PhoU from Victivallales: what a two-helix minibinder needs at the interface

The target is the phosphate-specific transport system accessory protein PhoU from Victivallales, possibly one domain of it.

Target sequence: MREHLAQEIVRLKRMVSDLAAQVEHAVQQAVEAAQQADETLARRVIEQDDAIDREEIMIEEECLKILALHQPVAGDLRYIVTFLKVNNELERIGDLAVNIAKQVLHQLDFGVFPEEKIDFAPQMEIARQMLKAALDALVARNCLEANETIRMDDRIDELNREVIERSEELIKQHPELAEYYISVIFISRHLERIGDCTTNICEDVIYLELGKIVRHGGLPE

Starting binder sequence: EERLTPEDRELLRRLFARLFERHFRKALRRAERNGRGSLEEALEELEEKMAEFERVFASYFERFR

Every structure and every outcome described here is computed, a model's view of the interface and not a laboratory measurement.

The first variant carries three edits to the starting binder: D8Y, F53L and V56I. D8, on the binder's first helix, hydrogen-bonds to the backbone of target A74 and packs against L77. On the second helix, F53 packs on target L64, and V56 on L67 and A68. Against the target, this variant is predicted to perform on par with the running best, so the starting design stays in place. Y8 gives up the hydrogen bond but packs on A74, L77 and R78; L53 keeps L64, and I56 adds L64 to the contacts V56 had. Losses and gains probably offset each other, though the trio can't show how each edit contributes.

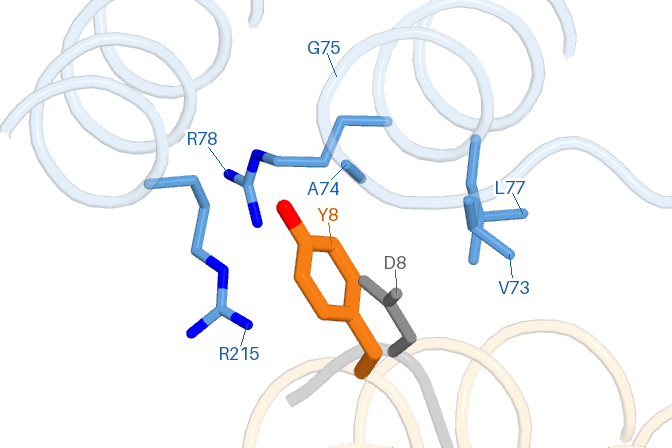
Close-up of D8Y, with the old side chain in gray, the new one in orange and target residues V73, A74, G75, L77, R78 and R215 in blue. Only one of the repeated predictions is pictured each time, with dashes for its possible hydrogen bonds; only those that persist from model to model count as bonds in the text.

The next variant pairs R3L with L15F. R3 lies in the loop before the first helix, with only a marginal contact to target V73. L15, on the first helix, packs on target L84. The paired substitution is predicted to reduce affinity for the target, and it is not kept. L3 touches V73 no more firmly than R3 did. F15 reaches V81, L84 and K85, and the neighboring F16 now packs on L64. More contacts accompany a poorer prediction, so contacts alone don't explain the result; the larger ring may fit less comfortably.

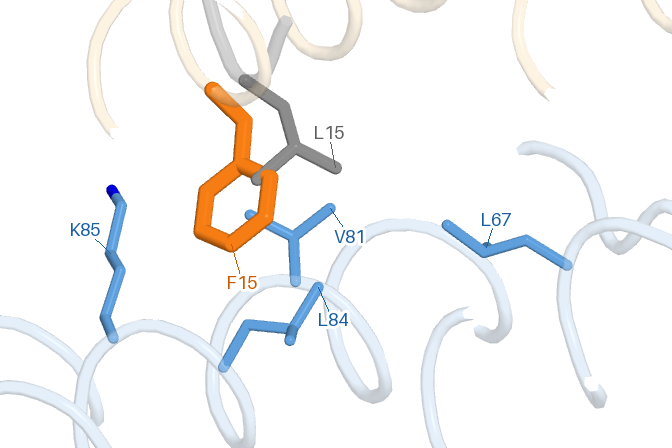
Close-up of L15F with target residues L67, V81, L84 and K85.

E52Q is a single edit on the second helix. E52 has only a glancing contact with target L64, and acidic E61 of the target is close by. In the event of E52Q, affinity for the target will probably increase, and this variant becomes the running best. Q52 hydrogen-bonds to E61 and packs on L64. The likely reason is charge: a neutral amide can sit beside an acidic residue without the repulsion a glutamate would bring. Elsewhere, K49 adds a salt bridge with E60, D8 packs on V73, and V56 loses its contact with A68.

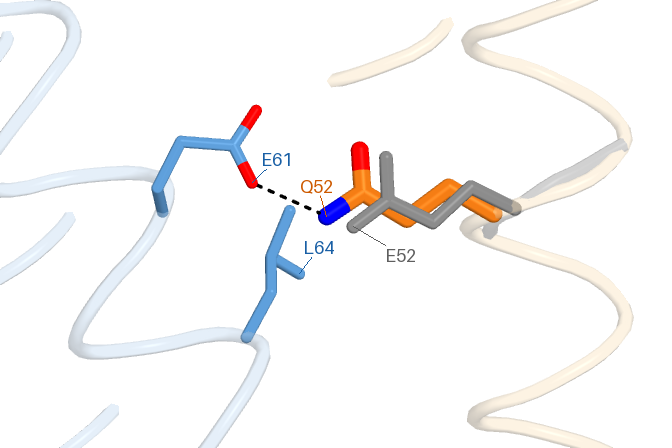
Close-up of E52Q with target residues E61 and L64.

L11Y and V56N come together on the E52Q design. L11, on the first helix, packs on target L77, R78 and Y207; V56, on the second, packs on L67. Swapped into the running best, this pair is predicted to impair binding badly, and it is dropped. The model finds no trustworthy placement for the variant, so there are no new contacts to interpret. A polar asparagine in place of a greasy valine is a plausible liability, but the bulkier Y11 could be equally to blame.

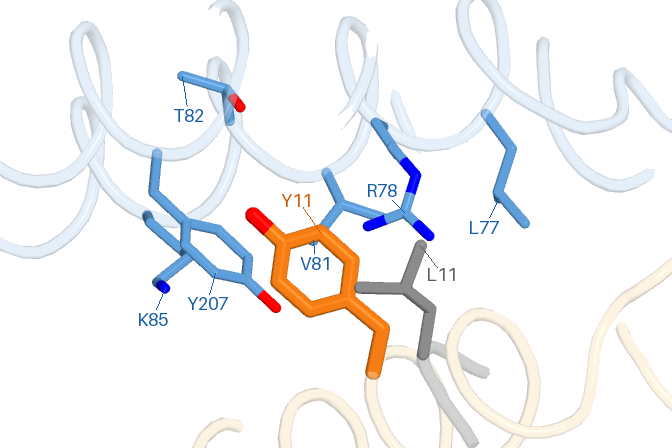
Close-up of L11Y with target residues L77, R78, V81, T82, K85 and Y207.

Another pair is L15V with F64Y. L15 still packs on target L84, and F64, near the end of the second helix, packs on V73. The predicted verdict on this variant is an improved binder, and it is carried forward. V15 touches both V81 and L84. Y64 keeps V73, packs on Q71 and hydrogen-bonds to the backbone of Q71. F16 also gains L64 and L67, while L19 gains L84. The added hydroxyl of Y64 probably helps by making a polar contact that phenylalanine can't, but the pair doesn't separate its share from that of V15.

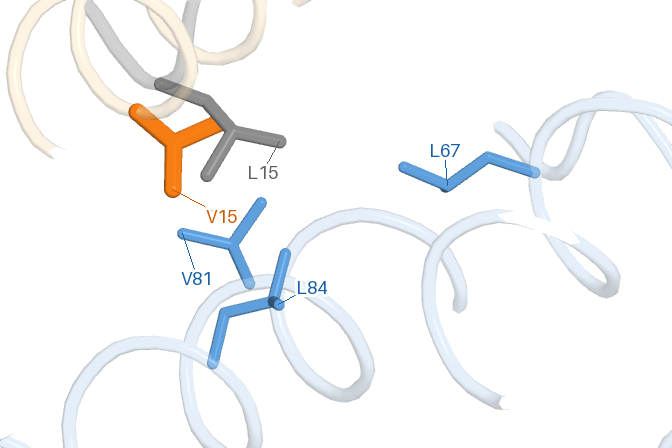
Close-up of L15V with target residues L67, V81 and L84.

R22K changes one basic residue for another on the first helix. R22 hydrogen-bonds to target N88, packs on it and forms a salt bridge with E91, though it also lies near the like-charged R92. Following R22K, the complex is predicted to show unchanged binding, and R22 stays. K22 keeps the hydrogen bond to N88 and trades E91 for salt bridges with E56 and E60. The positive charge, which both residues carry, is probably what matters in this acidic neighborhood.

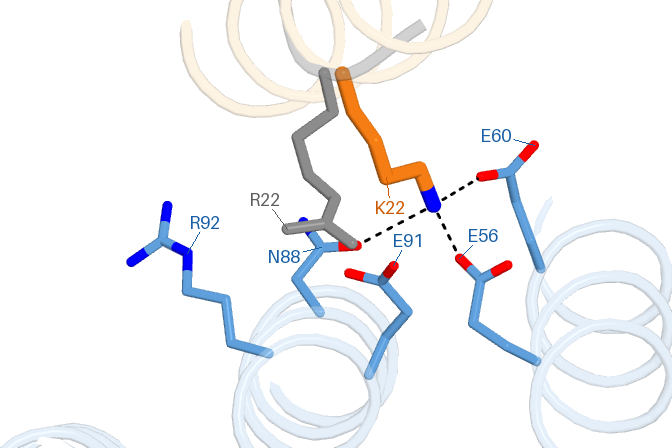
Close-up of R22K with target residues E56, E60, N88, E91 and R92.

The next variant combines R18E on the first helix with E44A on the second. R18 forms a salt bridge with target E89 but sits close to K85, another positive charge; E44 has no lasting contact with the target. Against the target, the double variant is predicted to perform about as well as the running best, which therefore stands. E18 pairs with K85 instead, and A44 touches nothing. One salt bridge seems to have been exchanged for another.

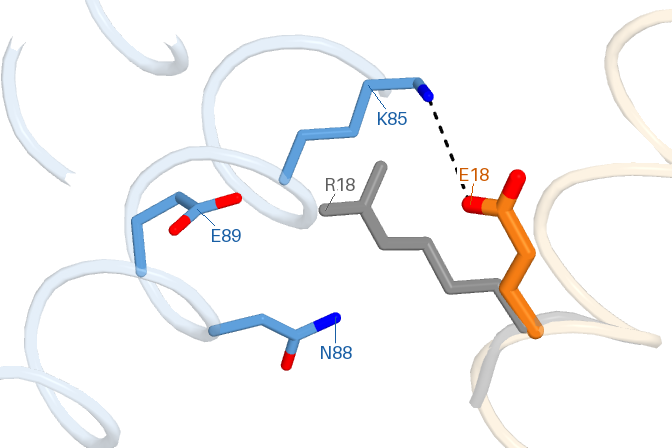
Close-up of R18E, from the variant that also carries E44A, with target residues K85, N88 and E89.

R18E is also tried alone, from the same parent, so R18 starts with the same bridge to E89 and the same crowding by K85. The single substitution is predicted to be neutral with respect to affinity for the target, and it isn't adopted. E18 again forms a salt bridge with K85. The target offers both charges here, which probably lets either sign find a partner.

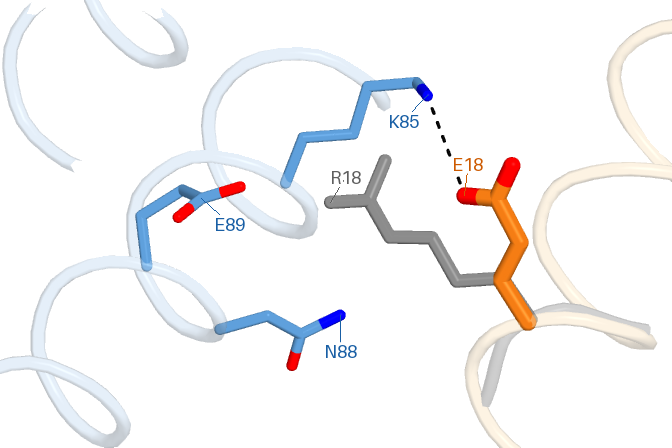
Close-up of R18E as a single edit, with target residues K85, N88 and E89.

Three edits follow together: R14A, L19I and V56I. On the first helix, R14 makes no steady contact with the target and L19 packs on L84; on the second, V56 packs on L67 and A68. With all three in place, affinity for the target will probably increase, and the variant becomes the running best. A14 remains without a contact, I19 holds L84, and I56 covers L64 as well as L67 and A68. The slightly larger I56 may contribute by filling more of this greasy surface, but the gain belongs to the set.

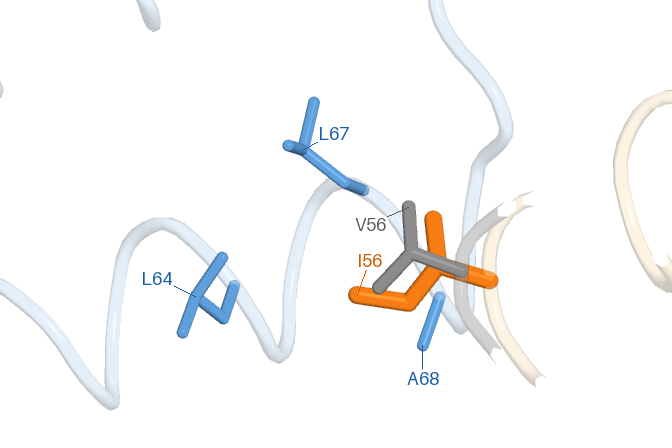
Close-up of V56I with target residues L64, L67 and A68.

E7D, L12V and F16V all fall on the first helix. E7 only grazes target R215, L12 packs on L77, and F16 packs on L64 and L67. Swapped into the running best, these edits are predicted to impair binding severely, and they are rejected. The binder shifts on the target. D7 grazes Y207, V12 packs on V81, and V16 has no steady contact. D8 loses V73, L77 and the A74 backbone, turning to R78 and Y207. Trimming F16 to valine probably leaves too little bulk to reach its old partners, though the other edits may share the blame.

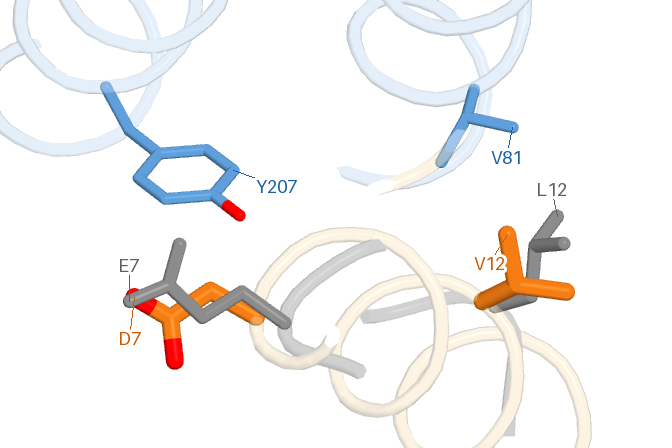
Close-up of E7D and L12V, with the old binder laid onto the new pose and target residues V81 and Y207 drawn.

L11K and K26Y change two more first-helix positions. L11 packs on target L77, R78 and V81, while K26 forms a salt bridge with E56. The predicted verdict is an impaired binder, and the parent is retained. K11 has only a faint contact with V81, and Y26 has only a faint one with D53. D8 and L12 also lose contacts around L77. Both edits look unfavorable on simple chemistry: one puts a charge where a greasy side chain was packed, the other removes a charge that had an acidic partner.

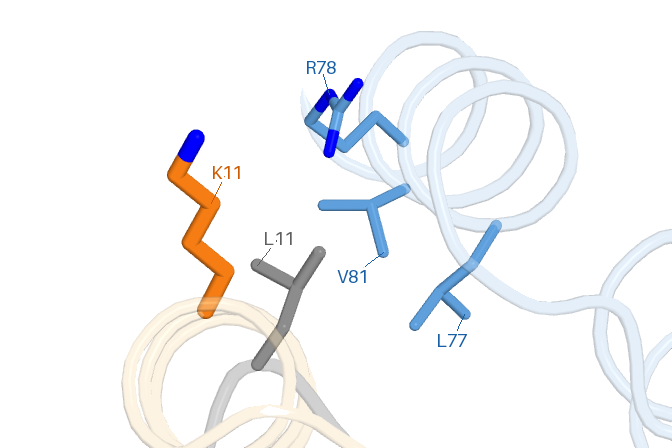
Close-up of L11K with target residues L77, R78 and V81.

The next variant introduces three tryptophans: E7W, L11W and Y60W. E7 grazes target R215; L11 packs on L77, R78 and V81; Y60, on the second helix, packs on L67, Q71 and P72 and hydrogen-bonds to the backbone of P72. Following these edits, the complex is predicted to show much poorer binding, and none is kept. The model gives no dependable placement, so new contacts can't be read. So much added bulk may be hard to accommodate, but no single tryptophan can be singled out.

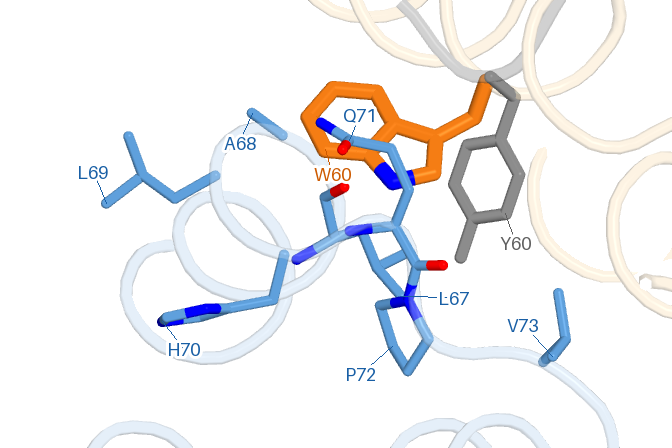
Close-up of Y60W, with the variant laid onto the earlier design's pose and target residues L67, A68, L69, H70, Q71, P72 and V73 drawn.

Y64L tests one position on the second helix. Y64 packs on target Q71 and V73 and hydrogen-bonds to the backbone of Q71. Against the target, this variant is predicted to perform worse than the running best, so Y64 stays. L64 has no steady contact. R63 switches its backbone partner from H70 to Q71, R22 no longer packs on N88, and Y60 no longer packs on L67. Leucine has neither the hydroxyl nor the aromatic ring, which probably explains the lost anchoring.

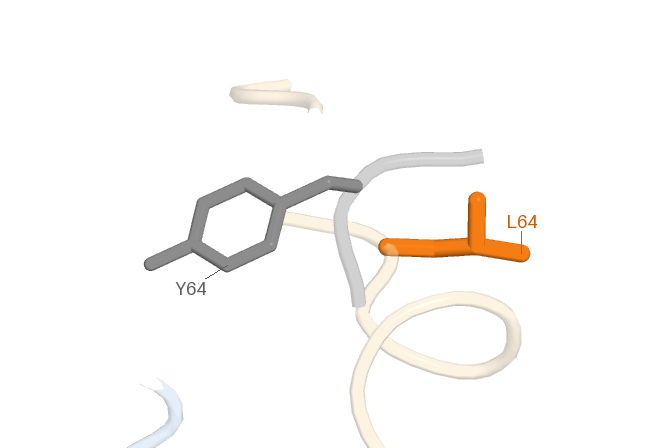
Close-up of Y64L, with the old binder laid onto the new pose and no target residue close enough to be drawn.

K49R, Y60F and Y64R are combined on the second helix. K49 forms salt bridges with target E60 and E61; Y60 and Y64 have the contacts already described. The triple substitution is predicted to reduce affinity for the target sharply, and it is discarded. R49 keeps both salt bridges and adds L64. F60 holds Q71 and P72 but loses L67 and the hydrogen bond, and R64 has no steady contact. The loss of both tyrosine hydroxyls is a likely factor, though the edits can't be separated.

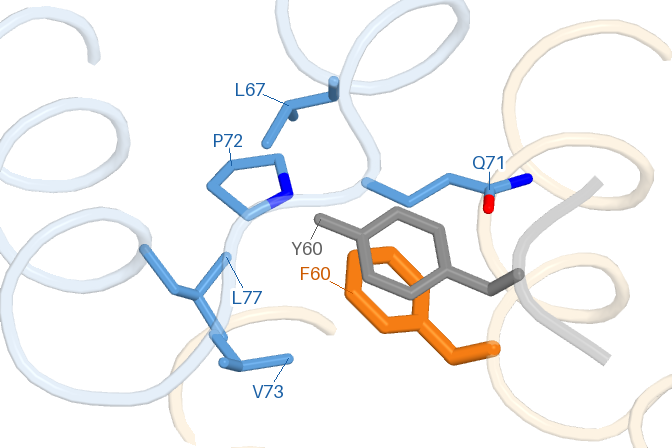
Close-up of Y60F with target residues L67, Q71, P72, V73 and L77.

The last variant carries D8L, L11W and K49Y. D8 packs on target V73 and L77, hydrogen-bonds to the backbone of A74 and forms a salt bridge with R215. L11 packs on L77, R78 and V81, and K49 bridges E60 and E61. With these edits, affinity for the target will probably decrease by a large margin, and the running best survives. The binder shifts again. L8 packs on L77 and R78, W11 spreads over V81, T82, K85, D204 and Y207, and Y49 keeps only a hydrogen bond to E60. F16 loses L64 and L67. Losing the charges of D8 and K49 probably costs more than the new packing returns.

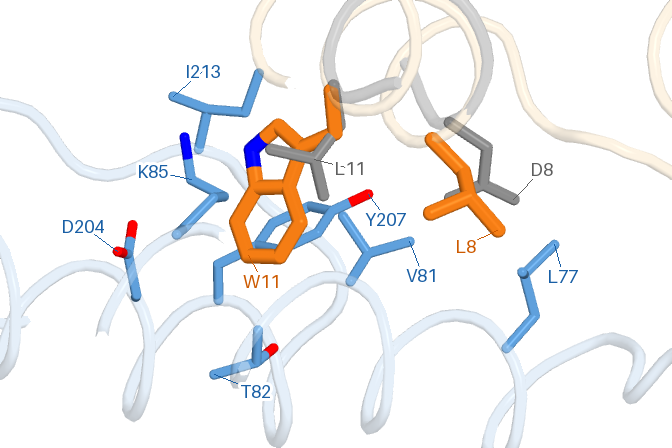
Close-up of L11W and D8L, with the old binder laid onto the new pose and target residues L77, V81, T82, K85, D204, Y207 and I213 drawn.

The overall best is therefore the design carrying E52Q, L15V, F64Y, R14A, L19I and V56I, predicted to be far better than the start, with a confidently modelled interface.

Final binder sequence: EERLTPEDRELLRAVFARIFERHFRKALRRAERNGRGSLEEALEELEEKMAQFERIFASYFERYR

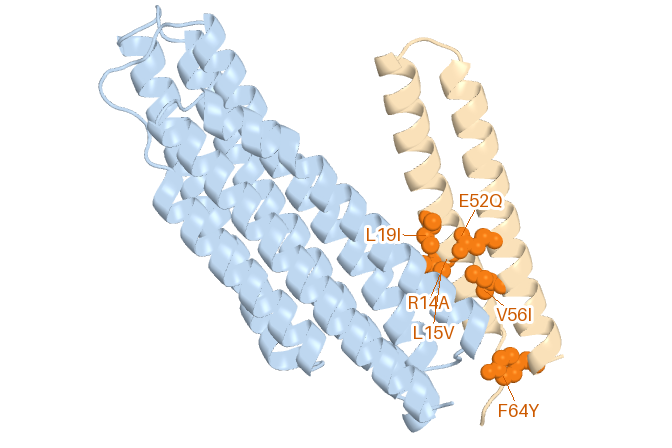
The whole final complex, with the target in pale blue, the binder in pale orange and the side chains that differ from the start as orange spheres.

What the predictions favor is a greasy core with well-matched polar contacts around it. On the first helix, L11, L12, V15, F16 and I19 face target L64, L67, L77, V81 and L84. Position 11 looks best left as leucine: tyrosine, lysine and tryptophan all appear in losing variants, though always with other edits. Position 15 favors a modest aliphatic side chain over phenylalanine, again from combined edits. On the second helix, F53 and I56 cover L64, L67 and A68; leucine at 53 and valine at 56 also seem tolerable, while asparagine at 56 is suspect.

The acidic patch of E56, E60, E61 and E91 suits positive charge at positions 22, 26 and 49, and lysine serves as well as arginine at 22. Beside E61, neutral Q52 is preferred to glutamate, the clearest single-edit gain. Position 18 accepts either charge. At the Q71 to A74 loop, Y64 is worth keeping, since leucine alone weakens the prediction, and Y60 and D8 offer hydrogen bonds to the target's backbone. The things to avoid are charge or excess bulk in the greasy core, lost positive charge opposite the glutamates, and the removal of tyrosines that hold the loop.